# Designing a minibinder for the MRH domain of autophagy-related protein 27

The target is the MRH domain of autophagy-related protein 27 from Candida glabrata.

Target sequence: LNCKNHNVLSNYNVANKDILLKNELDTPPSKTSEMWYLAPCEDGSRRQRPSECSSDDLMCAIRHVKVDGSDHLTQKLDVHKSAKYEVEEVESGGFDIRFLGVKWGSNTIDATLSYSCDTNLKTDELVTTIWNSEYVLIEMSGPSGCKR

Starting binder sequence: MTEKEKKYLRVIIYVFDPDSTLSDEEKIEILEKIYKSWQKENPGKEPPKFWLAVRQYIYRLKKKLEQ

Predicted structure:
């Protein structure tokens, strides 16, 4: 996205470096982790991604299962820089970026990044994730969702 | 279904996902390790029906790899 020239996003200081968000799920006897690499602005730095992720993607999500000493990549979701999108401000503060028609396996889904304001945080932090066959939602809180 | 069984099923769903990034060898490895862990915690118990489906899936994967 061209965040600097977008009529909504230009009112925010959207992070232009990869935000790494980790989500740990309790799946005994295994351990499941989800990692989210987010740099939605076109001038974003995407250089610190693992080899499973491309710097051409605005978002890369990877799910790993660790069991009895071995670690396995089970799922990967990418949002390419050419993805269609909509941006909406939230009345309570912040904004949503909704990527349209994202390919997830054999499905086509929408993926939403939701930014809420928290001036006490130095970086955006994960609040909630939903990742299923119908849609993806990543809710964050931090400086990106604070209007200038 | 018990809460413990739901937790096993979460990972099995990731493995059975036809769109997963897992190789057939990785699927076998994960499923066998999880089943072995269940057996260790439940000695002498008859496995729930979903384990029969998992074992049949493992068998089919192994047959596929022999070709």
């Amino acid at each position: 996205l061209n965040c600097k020239n977008h009529n909504v996003l230009s009112n925010y200081n959207v992070a232009n470096k990869d935000i790494l968000l980790k989500n740990e799920l309790d799946t005994p006897p295994s351990k499941t982790s989800e990692m989210w690499y987010l740099a939605p602005c076109e001038d974003g730095s995407r250089r610190q991604r693992p080899s499973e992720c491309s710097s051409d993607d605005l978002m890369c999500a990877i799910r790993h299962v660790k069991v009895d000493g071995s670690d396995h990549l089970t799922q990967k979701l990418d949002v390419h820089k050419s993805a269609k999108y909509e941006v909406e401000e939230v009345e309570s503060g912040g904004f949503d970026i909704r990527f349209l028609g994202v390919k997830w396996g054999s499905n086509t889904i929408d993926a939403t990044l939701s930014y809420s304001c928290d001036t006490n945080l130095k970086t955006d932090e994960l609040v909630t994730t939903i990742w299923n066959s119908e849609y993806v939602l990543i809710e964050m809180s931090g400086p990106s969702g604070c209007k200038r | 279904m018990t809460e413990k069984e739901k937790k096993y099923l979460r990972v099995i769903i990731y493995v059975f996902d036809p769109d997963s990034t897992l190789s057939d060898e990785e699927k076998i490895e994960i499923l066998e390790k999880i089943y072995k862990s269940w057996q260790k915690e439940n000695p002498g118990k008859e496995p729930p029906k979903f384990w029969l489906a998992v074992r049949q899936y493992i068998y089919r994967l192994k047959k596929k790899l022999e070709q």

All structures and outcomes here are computed rather than measured, with the effect of each substitution inferred from how a model rates the predicted interface.

## Mutant 1: tyrosine 14 to tryptophan, isoleucine 34 to leucine

This pair is predicted to be harmless but no help, so the starting binder remains the template, the best design so far on which each mutant is built. In the binder's first helix, Tyr14 lies against target Arg63, and the larger tryptophan also reaches Thr32, Val65 and Gln75. In the second helix, leucine meets target Pro29 as isoleucine does. Losses elsewhere, including the salt bridge from binder Lys7 to target Asp26, may offset the extra packing.

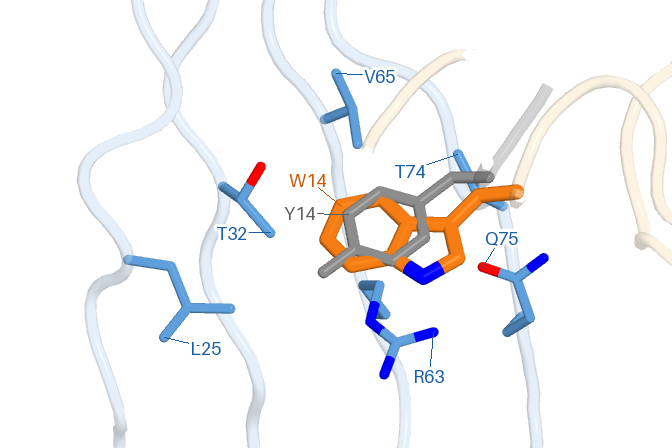
Tyrosine 14 to tryptophan, with the old side chain gray, the new one orange, and target residues including Thr32, Arg63 and Val65 blue. In every panel, a dashed line is a polar contact in that particular model; the text goes by what most predictions agree on, which may be fewer bonds.

## Mutant 2: lysine 7 to isoleucine, arginine 10 to serine

Computed binding goes down. In the template's first helix, Lys7 pairs with target Asp26 and touches Pro28, while binder Arg10 rests on target Thr27. Removing two long, positive side chains plausibly costs these interactions, but the mutant cannot be placed reliably, so its contacts are unknown.

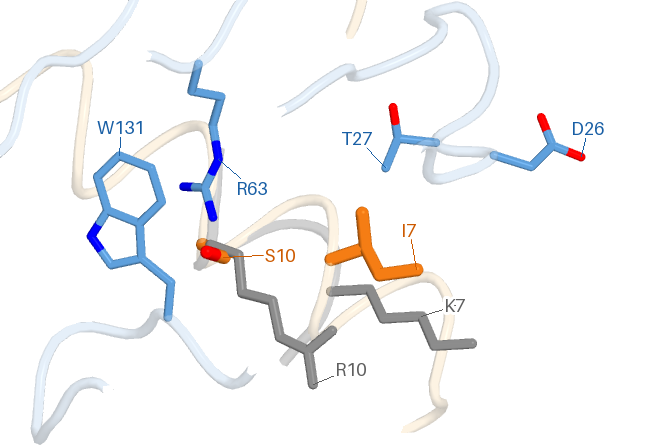
Lysine 7 to isoleucine and arginine 10 to serine, with target Asp26 and Thr27, the old binder overlaid on the new pose.

## Mutant 3: valine 11 to alanine, glutamate 26 to serine, isoleucine 30 to histidine

These substitutions are predicted to be very harmful, and no dependable pose emerges. The template's Val11 contacts target Thr27 and Val65, its Glu26 hydrogen-bonds to target His72, and its Ile30 covers target Val67 and His72. Shortening two side chains and making the third polar probably undermines this largely nonpolar patch.

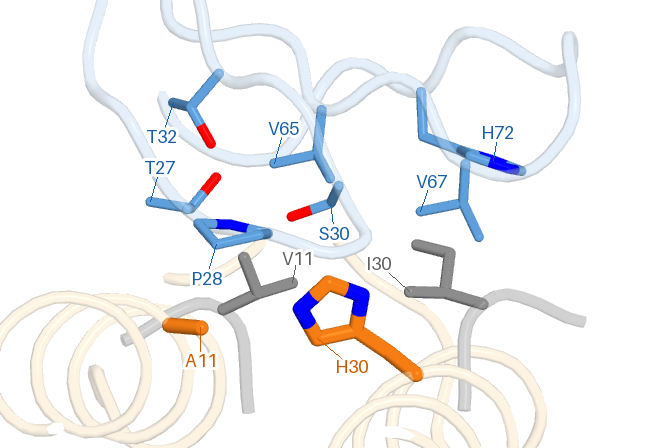
Valine 11 to alanine and isoleucine 30 to histidine, with target Thr27, Val65, Val67 and His72.

## Mutant 4: tyrosine 14 to glutamine, isoleucine 30 to histidine

Computed binding holds level, and the template stays. The binder sits differently, however: Gln14 hydrogen-bonds to target Thr32 and Thr74 instead of lying on Arg63, and binder His30 meets target Leu73 instead of Val67 and His72. The result therefore says little about how either suits the original arrangement.

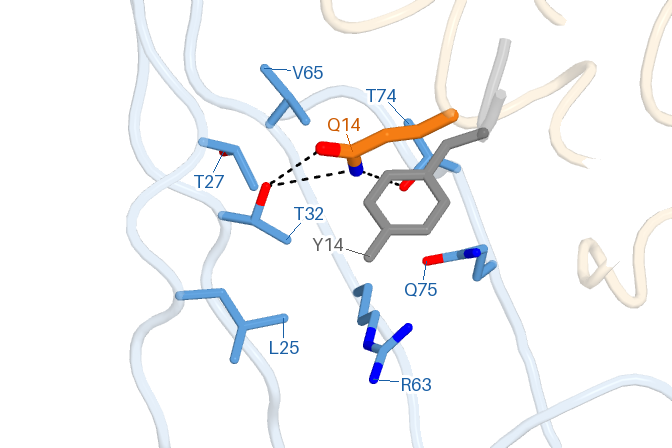
Tyrosine 14 to glutamine, with target Thr32, Arg63 and Thr74.

## Mutant 5: lysine 7 to phenylalanine, tyrosine 14 to tryptophan

Computed binding drops sharply, leaving the binder's placement uncertain. Phenylalanine cannot replace lysine's salt bridge to target Asp26. Since tryptophan is tolerated in mutant 1, suspicion falls on binder Phe7, or on having both bulky rings along one helix face.

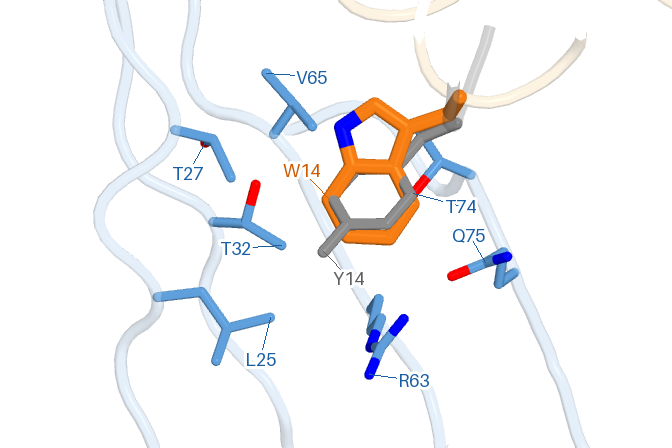
Tyrosine 14 to tryptophan, with target Thr32, Arg63 and Val65.

## Mutant 6: threonine 21 to asparagine, serine 37 to methionine

The predicted effect is neutral, and neither substitution is kept. In the binder's loop, Thr21 hydrogen-bonds through its side chain to the backbone of target Leu73 and Thr74. Asparagine loses those bonds but preserves the backbone-to-backbone bond with Thr74, which may matter more. Binder Met37 touches target Pro29, as serine does.

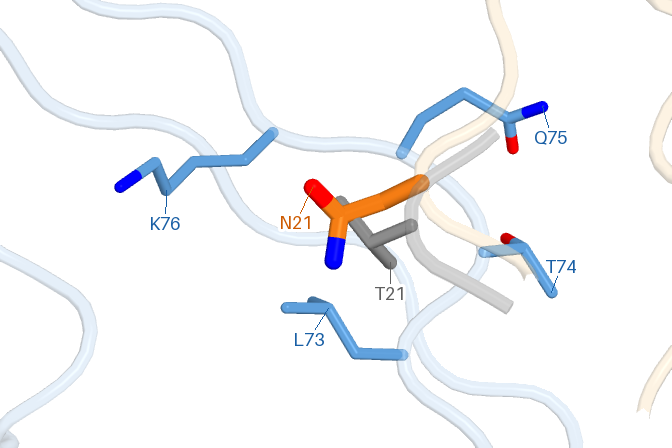
Threonine 21 to asparagine, with target Leu73, Thr74 and Gln75.

## Mutant 7: valine 11 to leucine, lysine 33 to histidine

This combination is predicted to be harmful. Leucine may fit poorly where binder Val11 meets target Thr27 and Val65. Histidine, meanwhile, lacks the reach with which binder Lys33 hydrogen-bonds to target Ser70 and the Asp68 backbone. The modelled complex is too uncertain to separate these explanations.

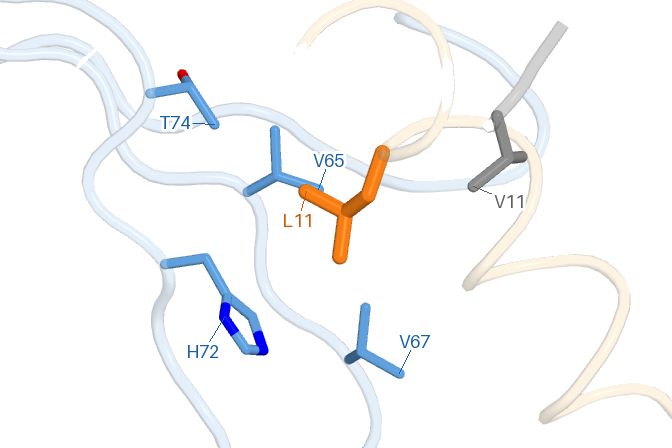
Valine 11 to leucine, with target Val65 and Val67, the old binder overlaid on the new pose.

## Mutant 8: lysine 7 to tyrosine, isoleucine 34 to leucine

Computed binding falls, with no trustworthy pose to inspect. Binder Leu34 is tolerated against target Pro29 in mutant 1, so the likelier cause is the aromatic ring replacing lysine beside target Asp26 and Pro28.

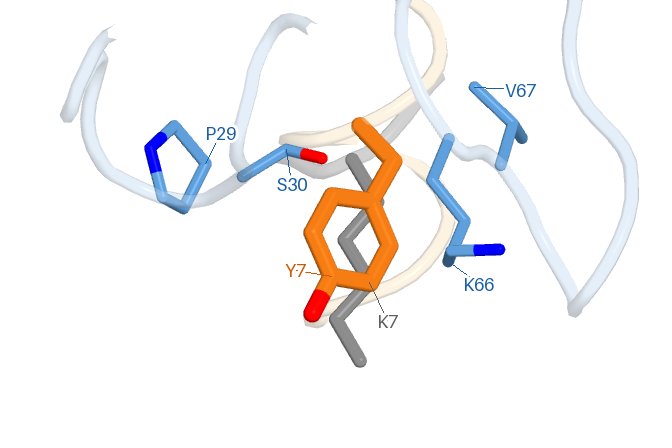
Lysine 7 to tyrosine, with target Pro29, Ser30 and Val67, the old binder overlaid on the new pose.

## Mutant 9: lysine 7 to asparagine, glutamate 66 to alanine

Together these are predicted to be harmless, and the template is unchanged. Binder Asn7 settles against target Thr27, giving up Asp26 and Pro28, while position 66, in the binder's third helix, has no lasting contact either way. The salt bridge thus seems dispensable, and its loss alone probably does not explain the earlier setbacks.

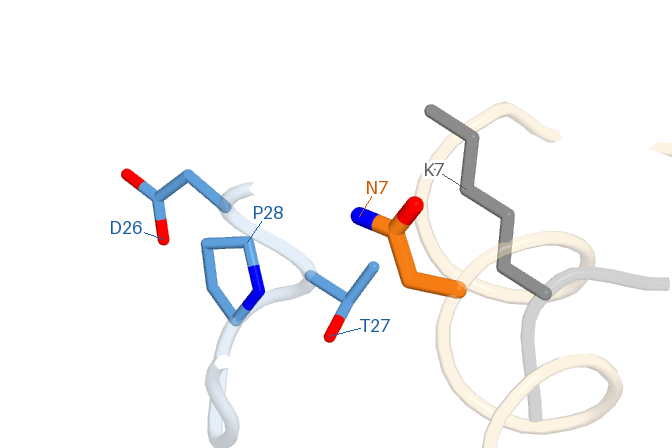
Lysine 7 to asparagine, with target Asp26, Thr27 and Pro28.

## Mutant 10: lysine 7 to aspartate, tyrosine 14 to phenylalanine, aspartate 19 to asparagine

The trio lowers computed binding and leaves the pose unresolved. Binder Asp7 could be repelled by target Asp26. However, position 14 also loses its hydroxyl near target Arg63, and the binder's loop loses a charge near target Gly105, so the blame cannot be assigned.

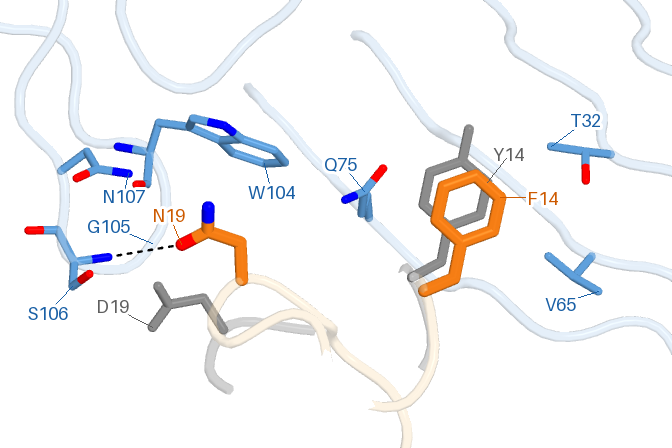
Tyrosine 14 to phenylalanine and aspartate 19 to asparagine, with target Val65, Gln75 and Gly105.

## Mutant 11: tyrosine 14 to tryptophan, aspartate 19 to asparagine

This pair is predicted to be helpful, and the mutant becomes the template. Binder Trp14 keeps tyrosine's contact with target Arg63 and its backbone bond to Gln75, while spreading across Leu25, Thr27, Thr32 and Val65. Binder Asn19 retains aspartate's contacts with target Gly105 and Ser106, and adds packing and a hydrogen bond at Trp104.

That bond goes to the target's backbone, and an amide can donate to a backbone carbonyl where a carboxylate cannot. Tryptophan brings no gain in mutant 1, which suggests that asparagine contributes, though neither is tested alone.

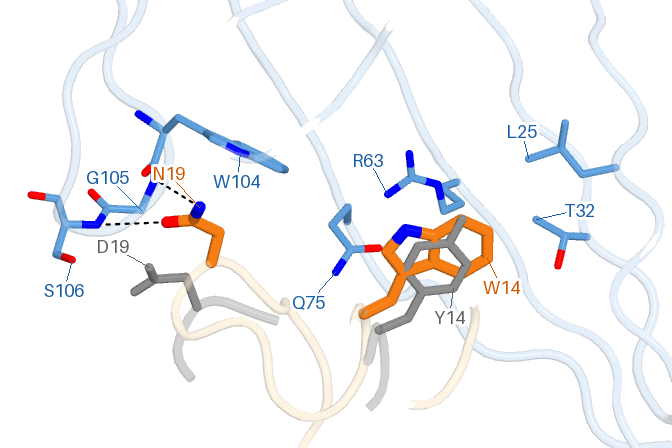
Tyrosine 14 to tryptophan and aspartate 19 to asparagine, with target Arg63, Trp104 and Ser106.

## Mutant 12: lysine 4 to arginine, lysine 7 to asparagine, threonine 21 to valine

Computed binding goes up, and all three substitutions enter the template. Binder Arg4 reaches target Pro28, where lysine has no stable contact, and binder Asn7 trades target Asp26 for Thr27. Binder Val21 loses threonine's side-chain hydrogen bonds but keeps the backbone bond to target Thr74, laying a nonpolar group along Leu73 to Gln75. The individual contributions remain unclear.

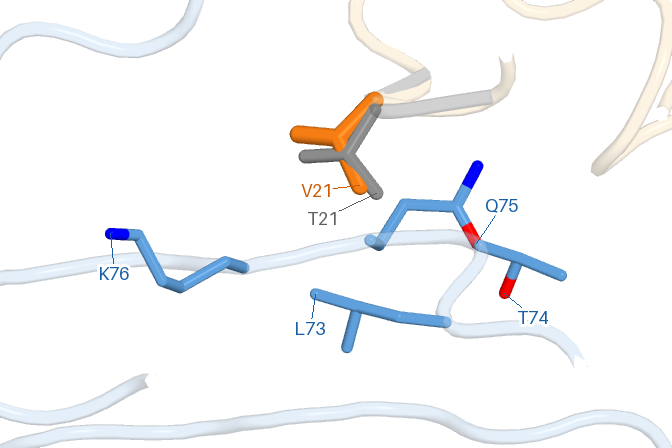
Threonine 21 to valine, with target Leu73, Thr74 and Gln75.

## Mutant 13: asparagine 7 to lysine, valine 21 to alanine

Computed binding is essentially unchanged, so the template keeps Asn7 and Val21. Lysine restores the salt bridge to target Asp26, while alanine touches only target Leu73 and retains the backbone bond to Thr74. Either the effects cancel or both positions are permissive, which would point to binder Arg4 for the previous gain.

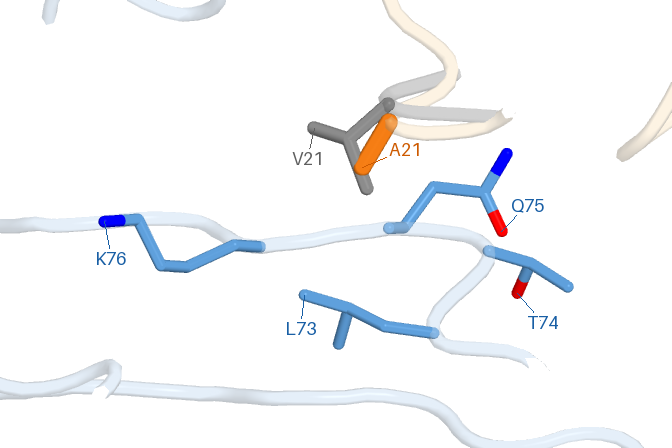
Valine 21 to alanine, with target Leu73, Thr74 and Gln75.

## Mutant 14: serine 20 to asparagine, isoleucine 30 to histidine, lysine 33 to asparagine

The prediction is strongly harmful, with no credible placement. The template's Ser20 only grazes target Thr74 and Gln75, whereas its Ile30 and Lys33 both lean on target Val67. Polar histidine may suit that surface poorly: it also appears in mutant 3, and is tolerated in mutant 4 only with a different pose.

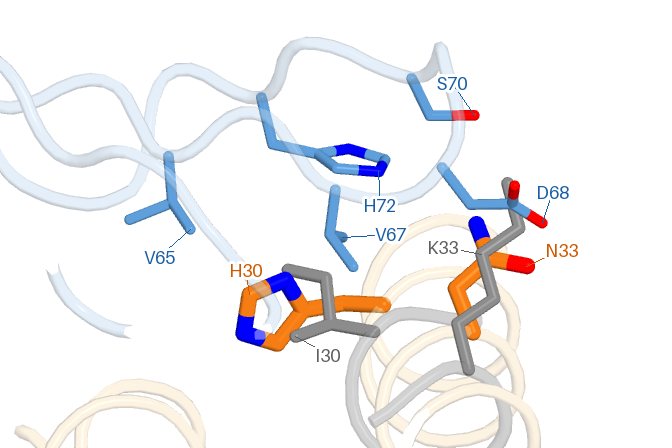
Lysine 33 to asparagine and isoleucine 30 to histidine, with target Val67, Asp68 and His72.

## Mutant 15: valine 11 to glutamate, asparagine 19 to glutamate

Computed binding goes down steeply, and the new contacts cannot be read with confidence. Binder Glu11 would bring a charge to where valine brushes the nonpolar target Val65. Binder Glu19 also lacks the amide with which asparagine bonds to the backbone of target Trp104. Either could be costly.

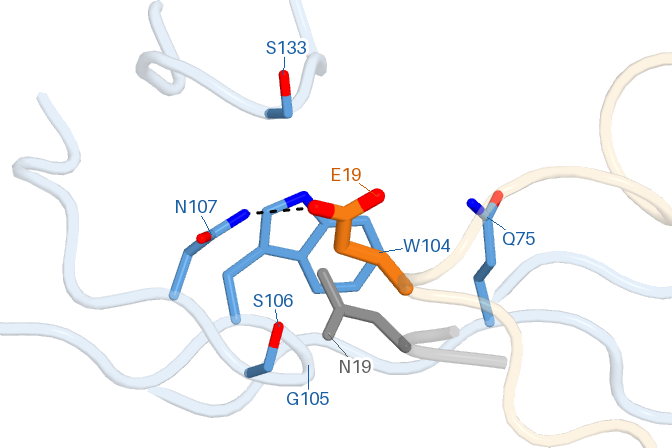
Asparagine 19 to glutamate, with target Trp104, Gly105 and Ser106.

## Mutant 16: glutamate 29 to threonine, lysine 33 to threonine

The two threonines are predicted to be helpful and are carried forward. Both second-helix positions lose their hydrogen bonds to target Ser70. Binder Thr29 makes no persistent contact, and Thr33 touches only target Val67. Elsewhere, binder Arg4 bonds to the backbone of target Pro28, and binder Arg10 and Val11 meet target Leu25 and Val65, although binder Asn19 loses its bond to target Trp104. Shorter side chains may let the first helix seat better.

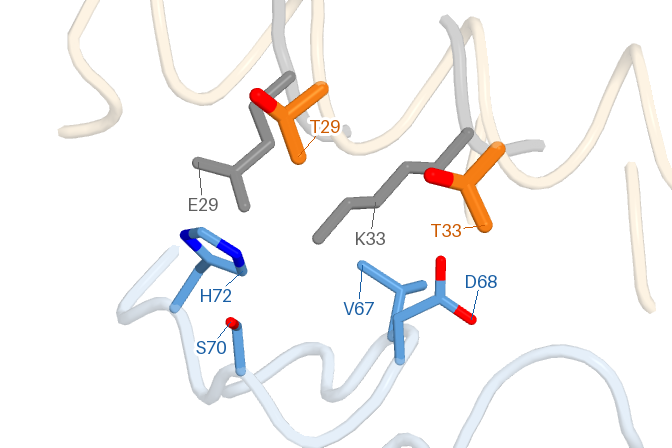
Lysine 33 to threonine and glutamate 29 to threonine, with target Val67, Asp68 and Ser70.

## Mutant 17: valine 11 to phenylalanine, isoleucine 30 to leucine

A large fall in computed binding follows. Binder Phe11 keeps target Val65 and adds Ser30, but binder Leu30 touches only target His72, where isoleucine also covers Val65 and Val67. The new contacts of binder Arg4 and Arg10 disappear too. Both replacements are hydrophobic, so this patch seems to select for shape as well.

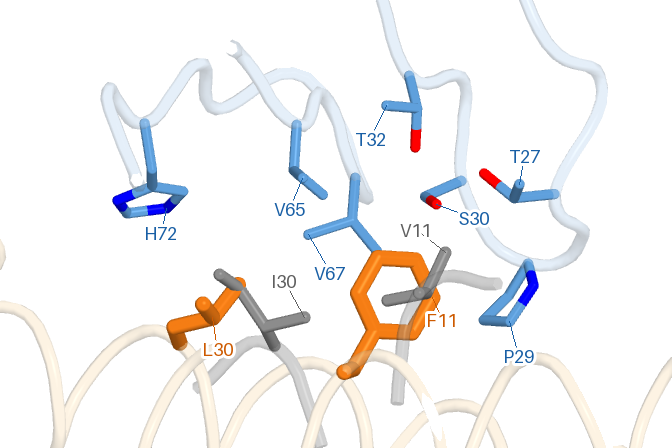
Valine 11 to phenylalanine and isoleucine 30 to leucine, with target Val65, Val67 and His72.

## Mutant 18: asparagine 7 to tyrosine, serine 20 to tyrosine, glutamate 26 to leucine

This set is predicted to be harmful, and the binder shifts position. Its Tyr7 meets target Pro28 instead of Thr27. Its Tyr20 exchanges serine's bond to the target Thr74 backbone for contact with Leu25, Thr27 and Arg63. Its Leu26 touches target Val65 and His72 but cannot keep glutamate's hydrogen bond to the latter. The added packing apparently fails to compensate.

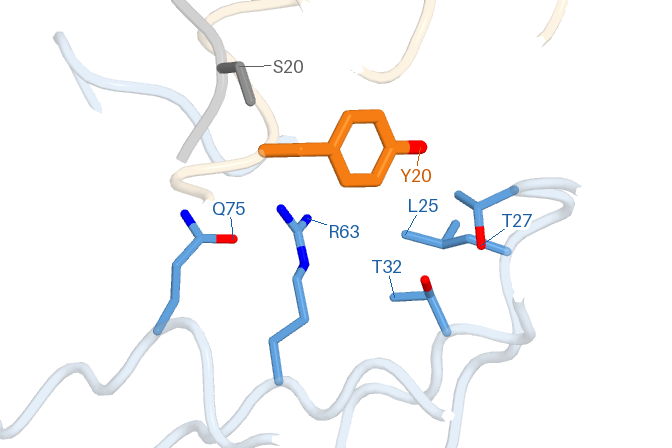
Serine 20 to tyrosine, with target Leu25, Thr27 and Arg63, the old binder overlaid on the new pose.

## Mutant 19: asparagine 19 to phenylalanine, threonine 33 to lysine

Computed binding is much lower. Binder Phe19 leaves target Gly105 for a broader surface including Trp104, Ile109 and Asn132, and binder Lys33 regains its bonds to target Asp68 and Ser70. These richer contacts do not explain the decline. The first-helix gains of mutant 16 are undone, which may matter more.

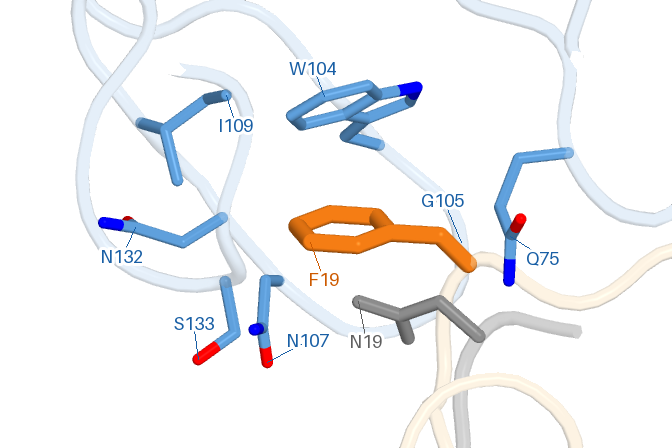
Asparagine 19 to phenylalanine, with target Trp104, Ile109 and Asn132.

## What this target wants from a binder

The best design is mutant 16, whose predicted binding is far better than the starting binder's, with a moderately confident interface. It carries Arg4, Asn7, Trp14, Asn19, Val21, Thr29 and Thr33.

Final sequence: MTEREKNYLRVIIWVFDPNSVLSDEEKITILETIYKSWQKENPGKEPPKFWLAVRQYIYRLKKKLEQ

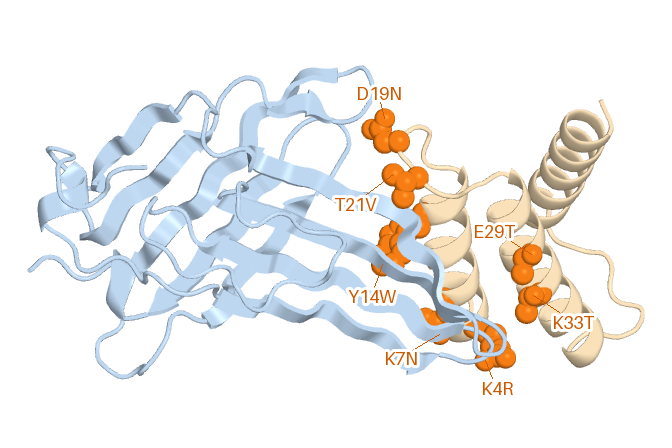
The final complex, with the target pale blue, the binder pale orange and the substituted side chains as orange spheres.

Because substitutions always come in groups here, each preference is an inference. At the center, the predictions favor a broad tryptophan ring at binder position 14, over target Thr32, Arg63 and Val65. Beside it they favor the binder's compact, beta-branched Val11 and Ile30, which together cover target Val65, Val67 and His72, with binder Glu26 hydrogen-bonding to that histidine.

In the binder's loop, they favor a small neutral amide at 19, beside target Trp104 and Gly105. Position 21 supplies a backbone bond to target Thr74 and accepts several small side chains. At the edges, the favored binder has arginine at 4 reaching target Pro28, asparagine or lysine at 7, and short threonines at 29 and 33.

The predictions disfavor mutants that replace binder Val11, put hydrophobic, aromatic or acidic residues at 7, or put glutamate or phenylalanine at 19. Replacing Ile30 is also risky, and extra contacts alone are no guarantee of better computed binding.